Designing a minibinder against arsenite methyltransferase

Target, arsenite methyltransferase: MEEKVCPVWVGYILLSPGRKWFENPKKLLSPYISEGMTALDVGSAMGFFSLPMAKMVGKSGKVICVDVQEKMVQKLAKRARRAGLSDVIETRVCPYNTLGLDDLKEKVDFVLAYAVVHEMPDAANFFAEIFDVLKSGGKVFFAEPKGHVSNEDFEATLAIAEEKGFSIVKKWEIRKSQVALLQK

Starting binder: SEFLSEAEQAALEILQDLKEELSEAVREGDEEGIEETFREMRRILFRVGASYEEAEAVIEAMLEEVLAEQ

Here is the predicted structure of the unmutated complex.
Amino acid sequence: MEEKVCPVWVGYILLSPGRKWFENPKKLLSPYISEGMTALDVGSAMGFFSLPMAKMVGKSGKVICVDVQEKMVQKLAKRARRAGLSDVIETRVCPYNTLGLDDLKEKVDFVLAYAVVHEMPDAANFFAEIFDVLKSGGKVFFAEPKGHVSNEDFEATLAIAEEKGFSIVKKWEIRKSQVALLQK
Amino acid sequence: SEFLSEAEQAALEILQDLKEELSEAVREGDEEGIEETFREMRRILFRVGASYEEAEAVIEAMLEEVLAEQ
């Protein structure tokens, strides 16, 4: 088969309608990330957001990447090495029921929780943990996919975050996700 | 000028790696590995901006390709 044949799944991503929904991590997150920050990518997987975040925080900053799957963490670490970002990216494997971040109390400037909270066994515990690691005034970019997470469930989760001490700075929608910016 | 943005290229590299993981899991009959790979594919597709329906369509097409290659 010729290398020029476009697989169907690639077509969905790069051609109509796929091109219209593609998120740009830098455009999406650069309003919240400055050089020198410590940022946390929850459910980082293979680092789709982590690597751009590492470029945004720069050599004086840090991106902590947490995932339950050791295989994903290993692939992320490999991608970070290839990109020359190993000095900025720190990968961690966590248990299913906790992020294991006790060493980070009030050390984190920004948390990304994108399409991950709905998979957590306990949203209340999740928000308690990230509240503890955030510095005063630290922010959370919280996003969930529309159609997979109902508006009612999204709002219920925001209520849990408020009970744990977060305030909601703003809520909005991007093409296919409900988003809230939370603050400690 | 380049056809692919850095974000598009990263997403395709990640999904290609996951497709290879899916192929291995299917070949070995690893039902848990298949399920884990679907979850990771879905999460990356949500992060790149896909709706649930768009993500499922991509995953189905990837699975069909994997099965055709077996």
């Amino acid at each position: 088969m010729e290398e020029k044949v476009c697989p169907v799944w690639v077509g969905y991503i790069l051609l109509s309608p796929g091109r219209k929904w593609f998120e740009n991590p830098k455009k999406l997150l650069s309003p919240y990330i400055s050089e020198g920050m410590t940022a946390l990518d929850v459910g980082s997987a293979m680092g789709f957001f982590s690597l751009p975040m590492a470029k945004m925080v720069g050599k004086s900053g840090k991106v902590i990447c947490v995932d339950v799957q050791e295989k994903m963490v290993q692939k992320l670490a490999k991608r970070a090495r290839r990109a020359g970002l190993s000095d900025v990216i720190e990968t961690r494997v966590c248990p299913y029921n906790t992020l294991g971040l006790d060493d980070l109390k009030e050390k984190v400037d920004f948390v990304l929780a994108y399409a991950v909270v709905h998979e957590m066994p306990d949203a209340a515990n999740f928000f308690a943990e990230i509240f503890d690691v955030l510095k005063s005034g630290g922010k959370v970019f919280f996003a969930e996919p529309k159609g997979h997470v109902s508006n009612e469930d999204f709002e219920a989760t925001l209520a849990i975050a408020e009970e744990k001490g977060f305030s909601i700075v703003k809520k909005w929608e991007i093409r296919k996700s409900q988003v809230a910016l939370l603050q400690k | 000028s380049e056809f692919l943005s850095e974000a598009e290229q990263a997403a395709l590299e990640i999904l290609q790696d996951l497709k290879e993981e899916l192929s291995e899991a299917v070949r070995e009959g690893d039902e848990e590995g298949i399920e884990e790979t679907f979850r990771e594919m879905r999460r990356i597709l949500f992060r790149v901006g896909a709706s649930y329906e768009e993500a499922e369509a991509v995953i189905e097409a990837m699975l069909e390709e994997v099965l055709a290659e077996q």

All structures and outcomes here are computed predictions, judged at the binding interface rather than measured.

Step 1. With R47Q and A57L, predicted binding is essentially unchanged, so the parent stays. In the second helix, binder Arg47 forms a salt bridge to target Asp41 and hydrogen bonds to the backbone of Val42, Gly43 and Tyr114. Gln47 gives these up but still lies against target Phe49 and Tyr114, and adds Phe48. Leu57, like the alanine before it, meets target Tyr12. Arginine's polar network appears dispensable.

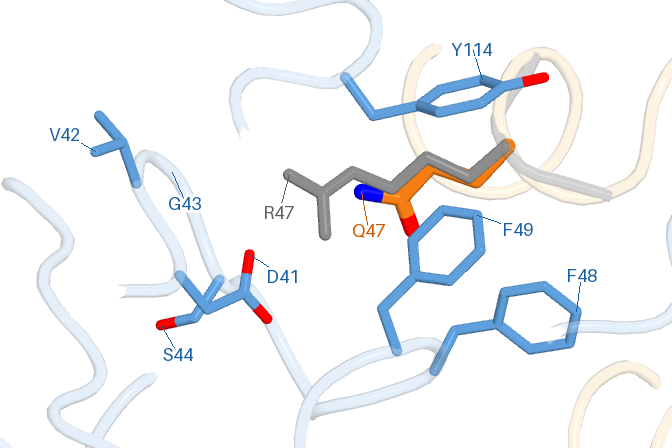
R47Q, with the old side chain gray, the new one orange and target residues, including Asp41, Phe49 and Tyr114, blue. Only one of the repeated predictions is pictured each time, with dashes for its possible hydrogen bonds; the discussion ignores those that don't recur across predictions.

Step 2. Combining E8Q, E40L, R47F and M62E makes the modelled interface deteriorate sharply, and the set is dropped. Gln8 loses the salt bridge to target Arg19, Leu40 loses the hydrogen bond to target Gln69, and Glu62 leaves target Trp9. Phe47 has aromatic neighbours but none of arginine's polar bonds. The whole binder shifts, so no single change can be blamed.

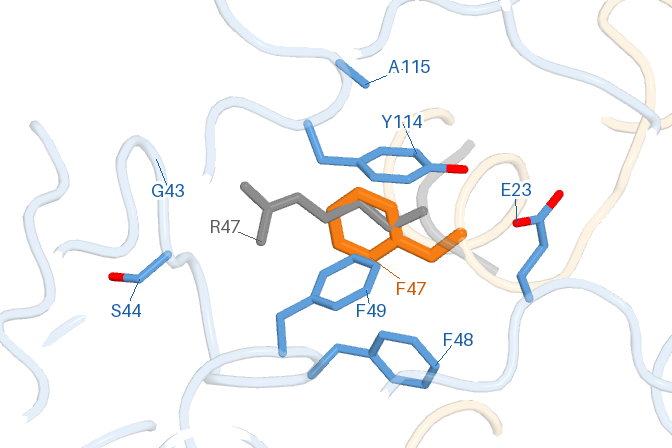
R47F near target Phe48, Phe49 and Tyr114.

Step 3. R43S with V48Y is predicted to be very harmful and is discarded. No reliable binding position emerges. In the parent, binder Arg43 pairs with target Asp67, while Val48 nestles against target Trp21, Phe22 and Phe48 and bonds backbone to backbone with Glu23. Tyrosine may be too bulky there, though the changes are not separated.

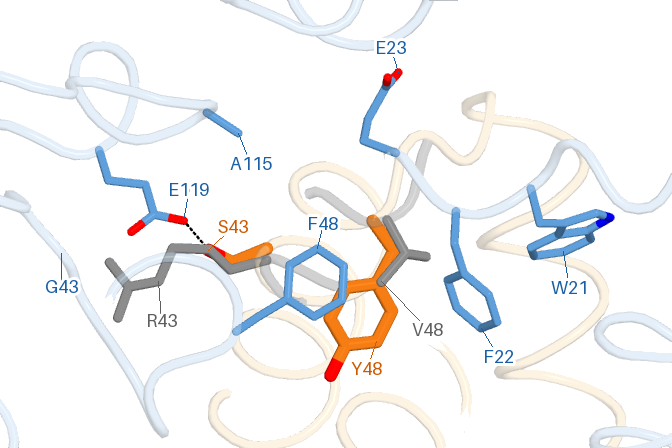
V48Y and R43S with target Trp21, Phe22, Phe48 and Glu119.

Step 4. E21D improves predicted binding and gives a new parent. This first-helix position keeps its salt bridges to target Lys71 and Lys75, while losing its packing against Lys75. The shorter acid may hold the charge pairs with less flexibility, but the contacts alone do not explain the gain.

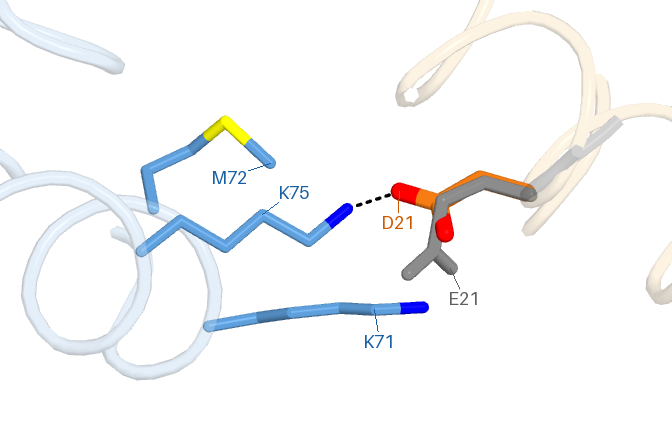
E21D beside target Lys71, Met72 and Lys75.

Step 5. L15P is expected to give a far weaker binder and is not kept. Binder Leu15 normally rests on target Trp9, and the variant cannot be placed with confidence. Proline lacks the backbone NH that a helix needs, so it probably distorts the first helix as well as removing a hydrophobic contact.

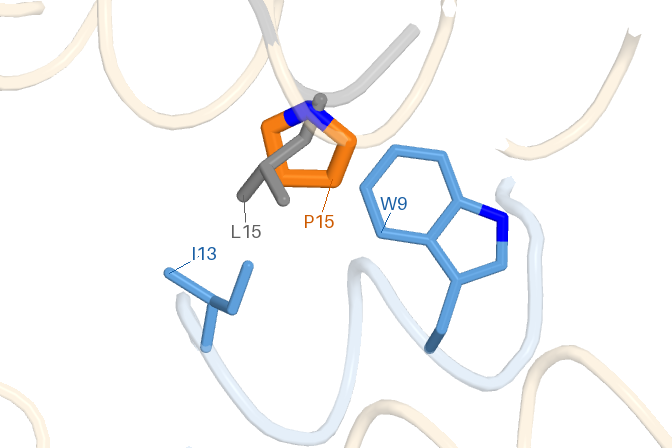
L15P near target Trp9 and Ile13.

Step 6. After I14D, predicted binding is greatly reduced, and the parent stands. Binder Ile14 sits against target Met46, Phe48 and Arg79. Aspartate gains a salt bridge to Arg79 but loses Phe48, and the binder's N-terminal end loses its bonds to target Arg19. A new charge pair seems a poor trade for covering this hydrophobic patch.

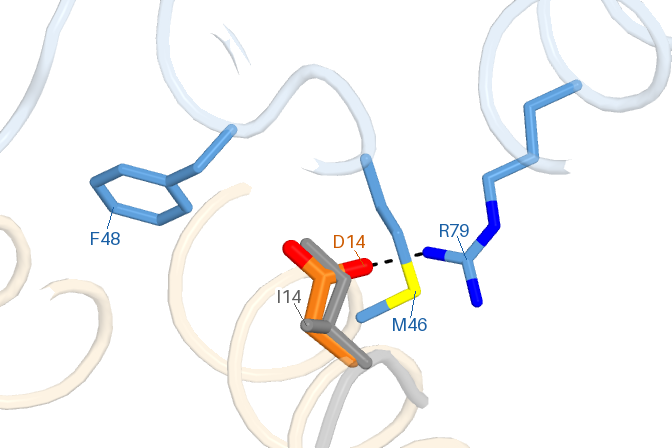
I14D with target Met46, Phe48 and Arg79.

Step 7. Under I14V and Q16L, the modelled interface deteriorates badly, so neither is retained. Val14 reaches target Met46 but no longer Phe48 or Arg79, while Leu16 makes closer contact with target Trp9 than glutamine did. Given step 6, the smaller residue at 14 is the likelier cause, which would mean that size matters as well as hydrophobicity.

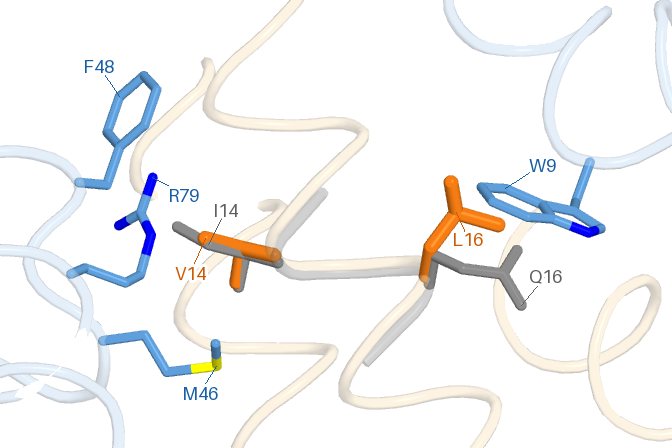
I14V and Q16L with target Trp9, Met46, Phe48 and Arg79.

Step 8. L15D is predicted to be strongly harmful and is set aside. Asp15 still touches target Trp9, but binder Leu4 leaves target Leu14, and Phe3 and Glu8 lose their bonds to target Arg19. Aspartate is a poor helix former and a poor partner for an indole face, so, like proline, it may unsettle the first helix.

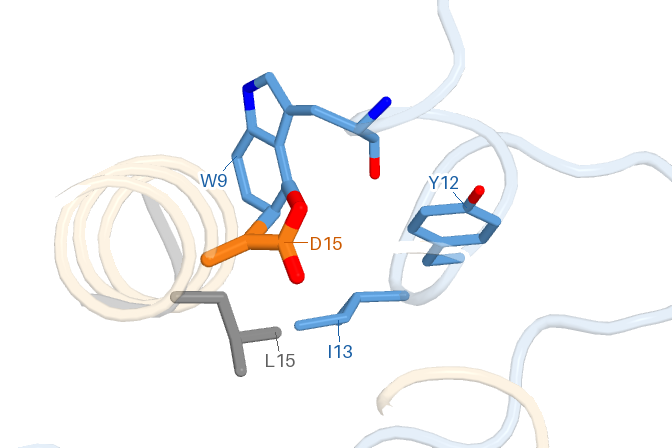
L15D near target Trp9, Tyr12 and Ile13.

Step 9. D17W, K19L, R43L and S51E together leave predicted binding about level, and the parent is retained. Trp17 trades the salt bridge to target Lys75 for wider packing that includes Arg79, and Leu19 stays on target Trp9. Leu43 gives up salt bridges to target Asp67 and Glu119 and touches Ala115 instead. Glu51, in a loop, gains a salt bridge to target Lys176. Gains and losses may cancel, but neither Asp17 nor Arg43 looks indispensable.

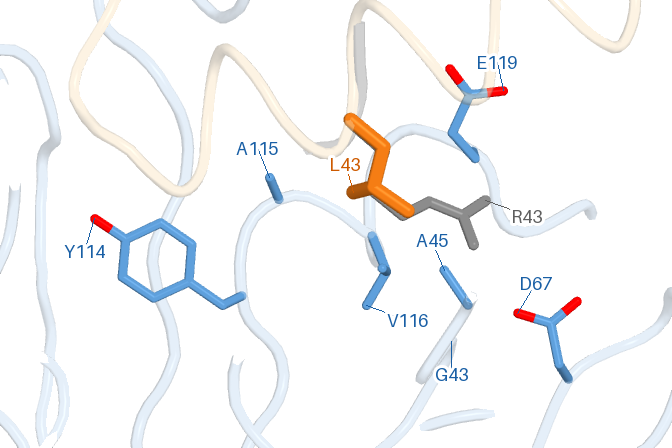
R43L near target Asp67, Ala115 and Glu119.

Step 10. With A10L, I14S, R47N and Y52F, a much weaker binder is expected, and the set is rejected. Ser14 hydrogen bonds to target Arg79 but abandons Met46 and Phe48. Asn47 loses arginine's polar bonds and its contact with target Tyr114. Leu10 adds target Leu51, while Phe52 keeps target His148 but not Gly147. The result fits the earlier losses at position 14 without isolating that change.

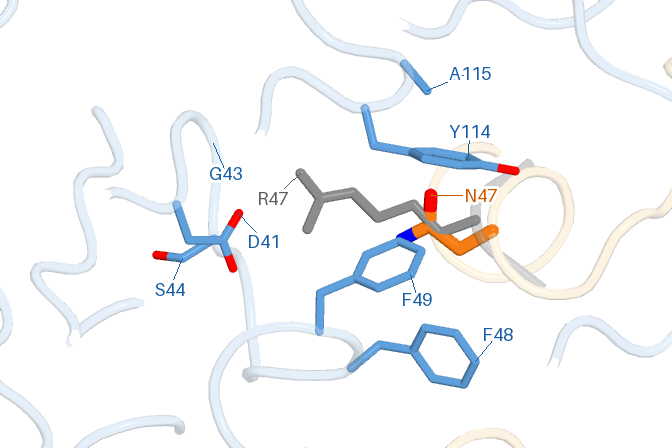
R47N near target Asp41, Phe49 and Tyr114.

Step 11. Predicted binding falls steeply with A7D, E13N, D17R and E65I, which are not carried forward. The model gives no trustworthy placement, so only the parent's contacts offer clues. Asp7 would put a charge by target Phe48, Arg17 would face the like-charged target Lys75, and Ile65 could not keep the side-chain hydrogen bond to target Trp9. Binder Glu13 only grazes target Arg79 to begin with.

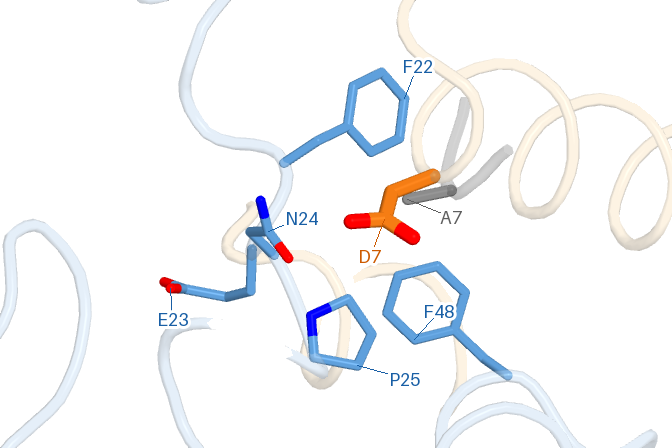
A7D near target Phe22, Glu23 and Phe48.

Step 12. The modelled interface improves with R47K and V48A, and this becomes the parent. Lys47 loses the salt bridge to target Asp41 but keeps hydrogen bonds to the backbone of Gly43 and Tyr114, lying along Phe48, Phe49 and Tyr114. Ala48 gives up target Phe48 while preserving the backbone bond to Glu23. Slimmer side chains may seat the end of the second helix more comfortably, which would fit step 3, but the credit is shared.

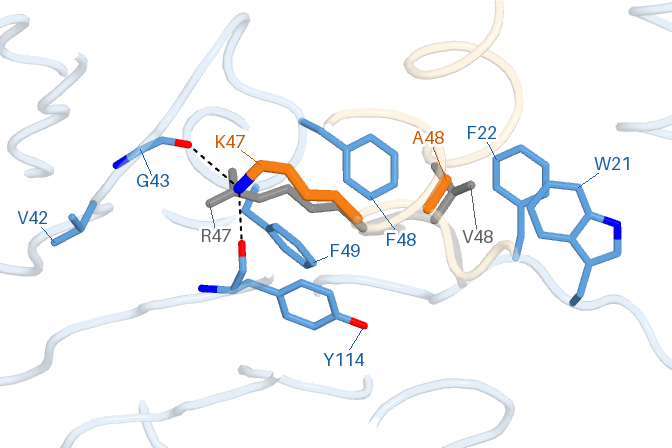
R47K and V48A with target Phe22, Gly43, Phe48, Phe49 and Tyr114.

Step 13. A7S, E40N, I44Q and Y52V are predicted to be helpful as a group, and all are carried forward. Ser7 adds a hydrogen bond to the backbone of target Glu23. Asn40 restores a hydrogen bond to target Gln69 that was lost in step 12, and removes an acid that began close to target Asp67. Gln44 stays against target Phe48, and Val52 touches target Gly147 as well as His148. Any of these could contribute.

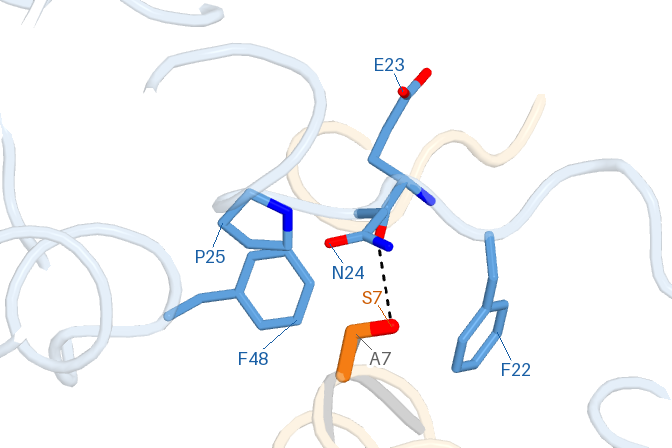
A7S beside target Glu23 and Phe48.

Step 14. S7A with Q44L is predicted to be harmless but no improvement, so the parent stays. Both residues still touch target Phe48, and the hydrogen bond from position 7 to target Glu23 disappears. That bond therefore seems optional, and the previous gain may owe more to positions 40 and 52.

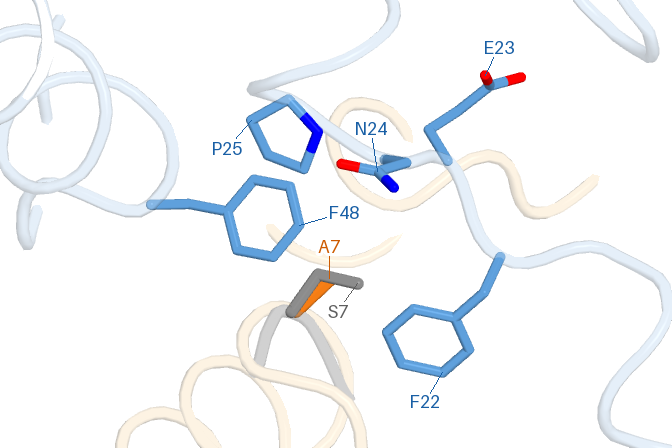
S7A near target Glu23 and Phe48.

Step 15. D17E and N40L reduce predicted binding and are dropped. Glu17 keeps the salt bridge to target Lys75 but no longer packs against it. Leu40 keeps target Met72 and loses the hydrogen bond to Gln69, which binder Glu36 now makes instead. Leu40 also featured in step 2, hinting that this site prefers a polar residue, although it is never tested alone.

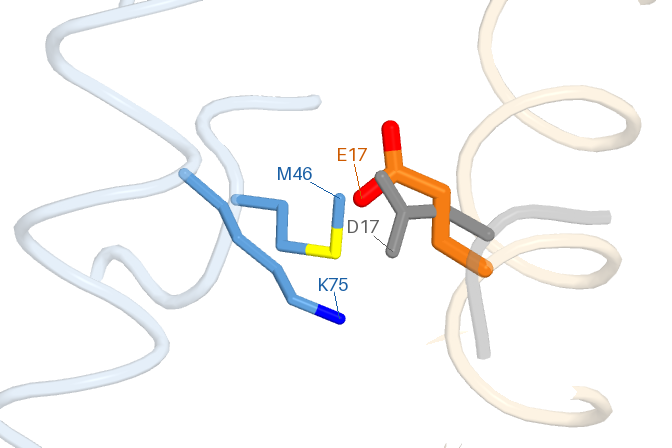
D17E with target Met46 and Lys75.

Step 16. E36S leaves predicted binding much the same, and the parent remains. Binder Glu36 leans on target Gln69, whereas serine hardly reaches it. This second-helix contact probably contributes little.

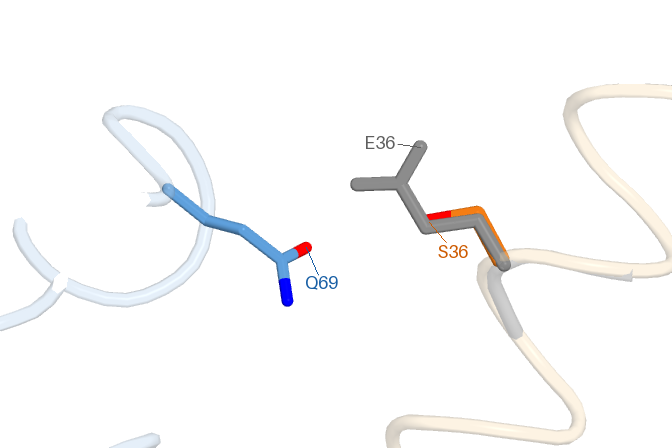
E36S beside target Gln69.

Step 17. With E65K, the modelled interface holds roughly steady, and the change is not adopted. In the third helix, Glu65 hydrogen bonds to target Trp9, while lysine finds no lasting partner. Since even a charge reversal is tolerated, the bond appears minor.

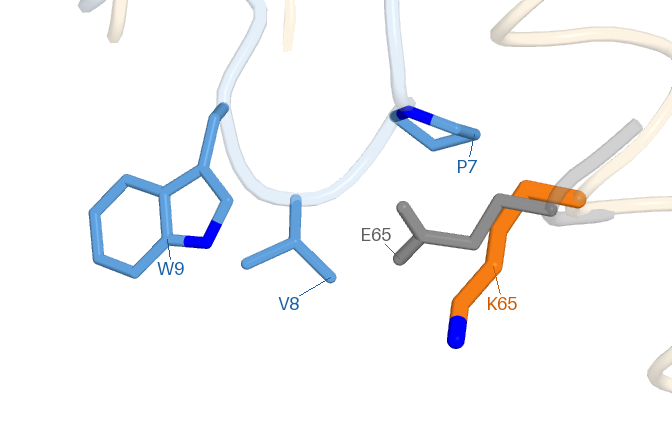
E65K near target Pro7, Val8 and Trp9.

Step 18. L15D, K47E, A50G and A57P are expected to make a far weaker binder and are discarded. No dependable complex is predicted. L15D was already damaging alone in step 8. In addition, Glu47 would point an acid at target backbone carbonyls, Gly50 would remove the methyl group against target Trp21, and Pro57 could kink the third helix beside target Tyr12.

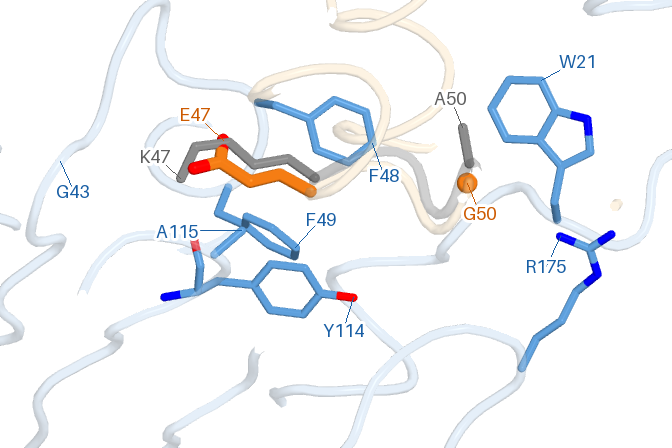
K47E and A50G, laid onto the parent's pose, near target Trp21, Gly43 and Tyr114.

The best design is the one from step 13, carrying A7S, E21D, E40N, I44Q, R47K, V48A and Y52V. Its predicted binding is far better than the start's, and its interface is modelled with confidence.

Final binder: SEFLSESEQAALEILQDLKEDLSEAVREGDEEGIEETFRNMRRQLFKAGASVEEAEAVIEAMLEEVLAEQ

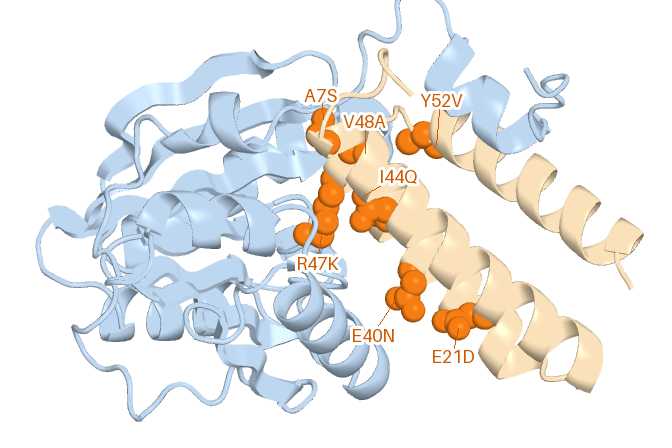
The final complex, with the target pale blue, the binder pale orange and side chains that differ from the start as orange spheres.

The predictions favor an intact first helix with substantial hydrophobic side chains: binder Ile14 over target Met46 and Phe48, and Leu15 on target Trp9. They disfavor aspartate at either position, proline at 15 and, less certainly, smaller residues at 14. Beside target Lys75, they favor aspartate over glutamate at binder position 21.

In the second helix, the favored combination is Lys47, reaching the target backbone at Gly43 and Tyr114, and a small Ala48 that keeps its backbone bond to target Glu23. Polar Asn40 by target Gln69 and compact Val52 by target Gly147 and His148 also suit the models. These preferences come from grouped changes, as do the cautions against a bulky residue at 48 and leucine at 40. Binder positions 7, 36, 43, 44 and 65 each tolerate some substitution. Overall, the predictions favor preserving hydrophobic cover and helix shape over adding salt bridges at their expense.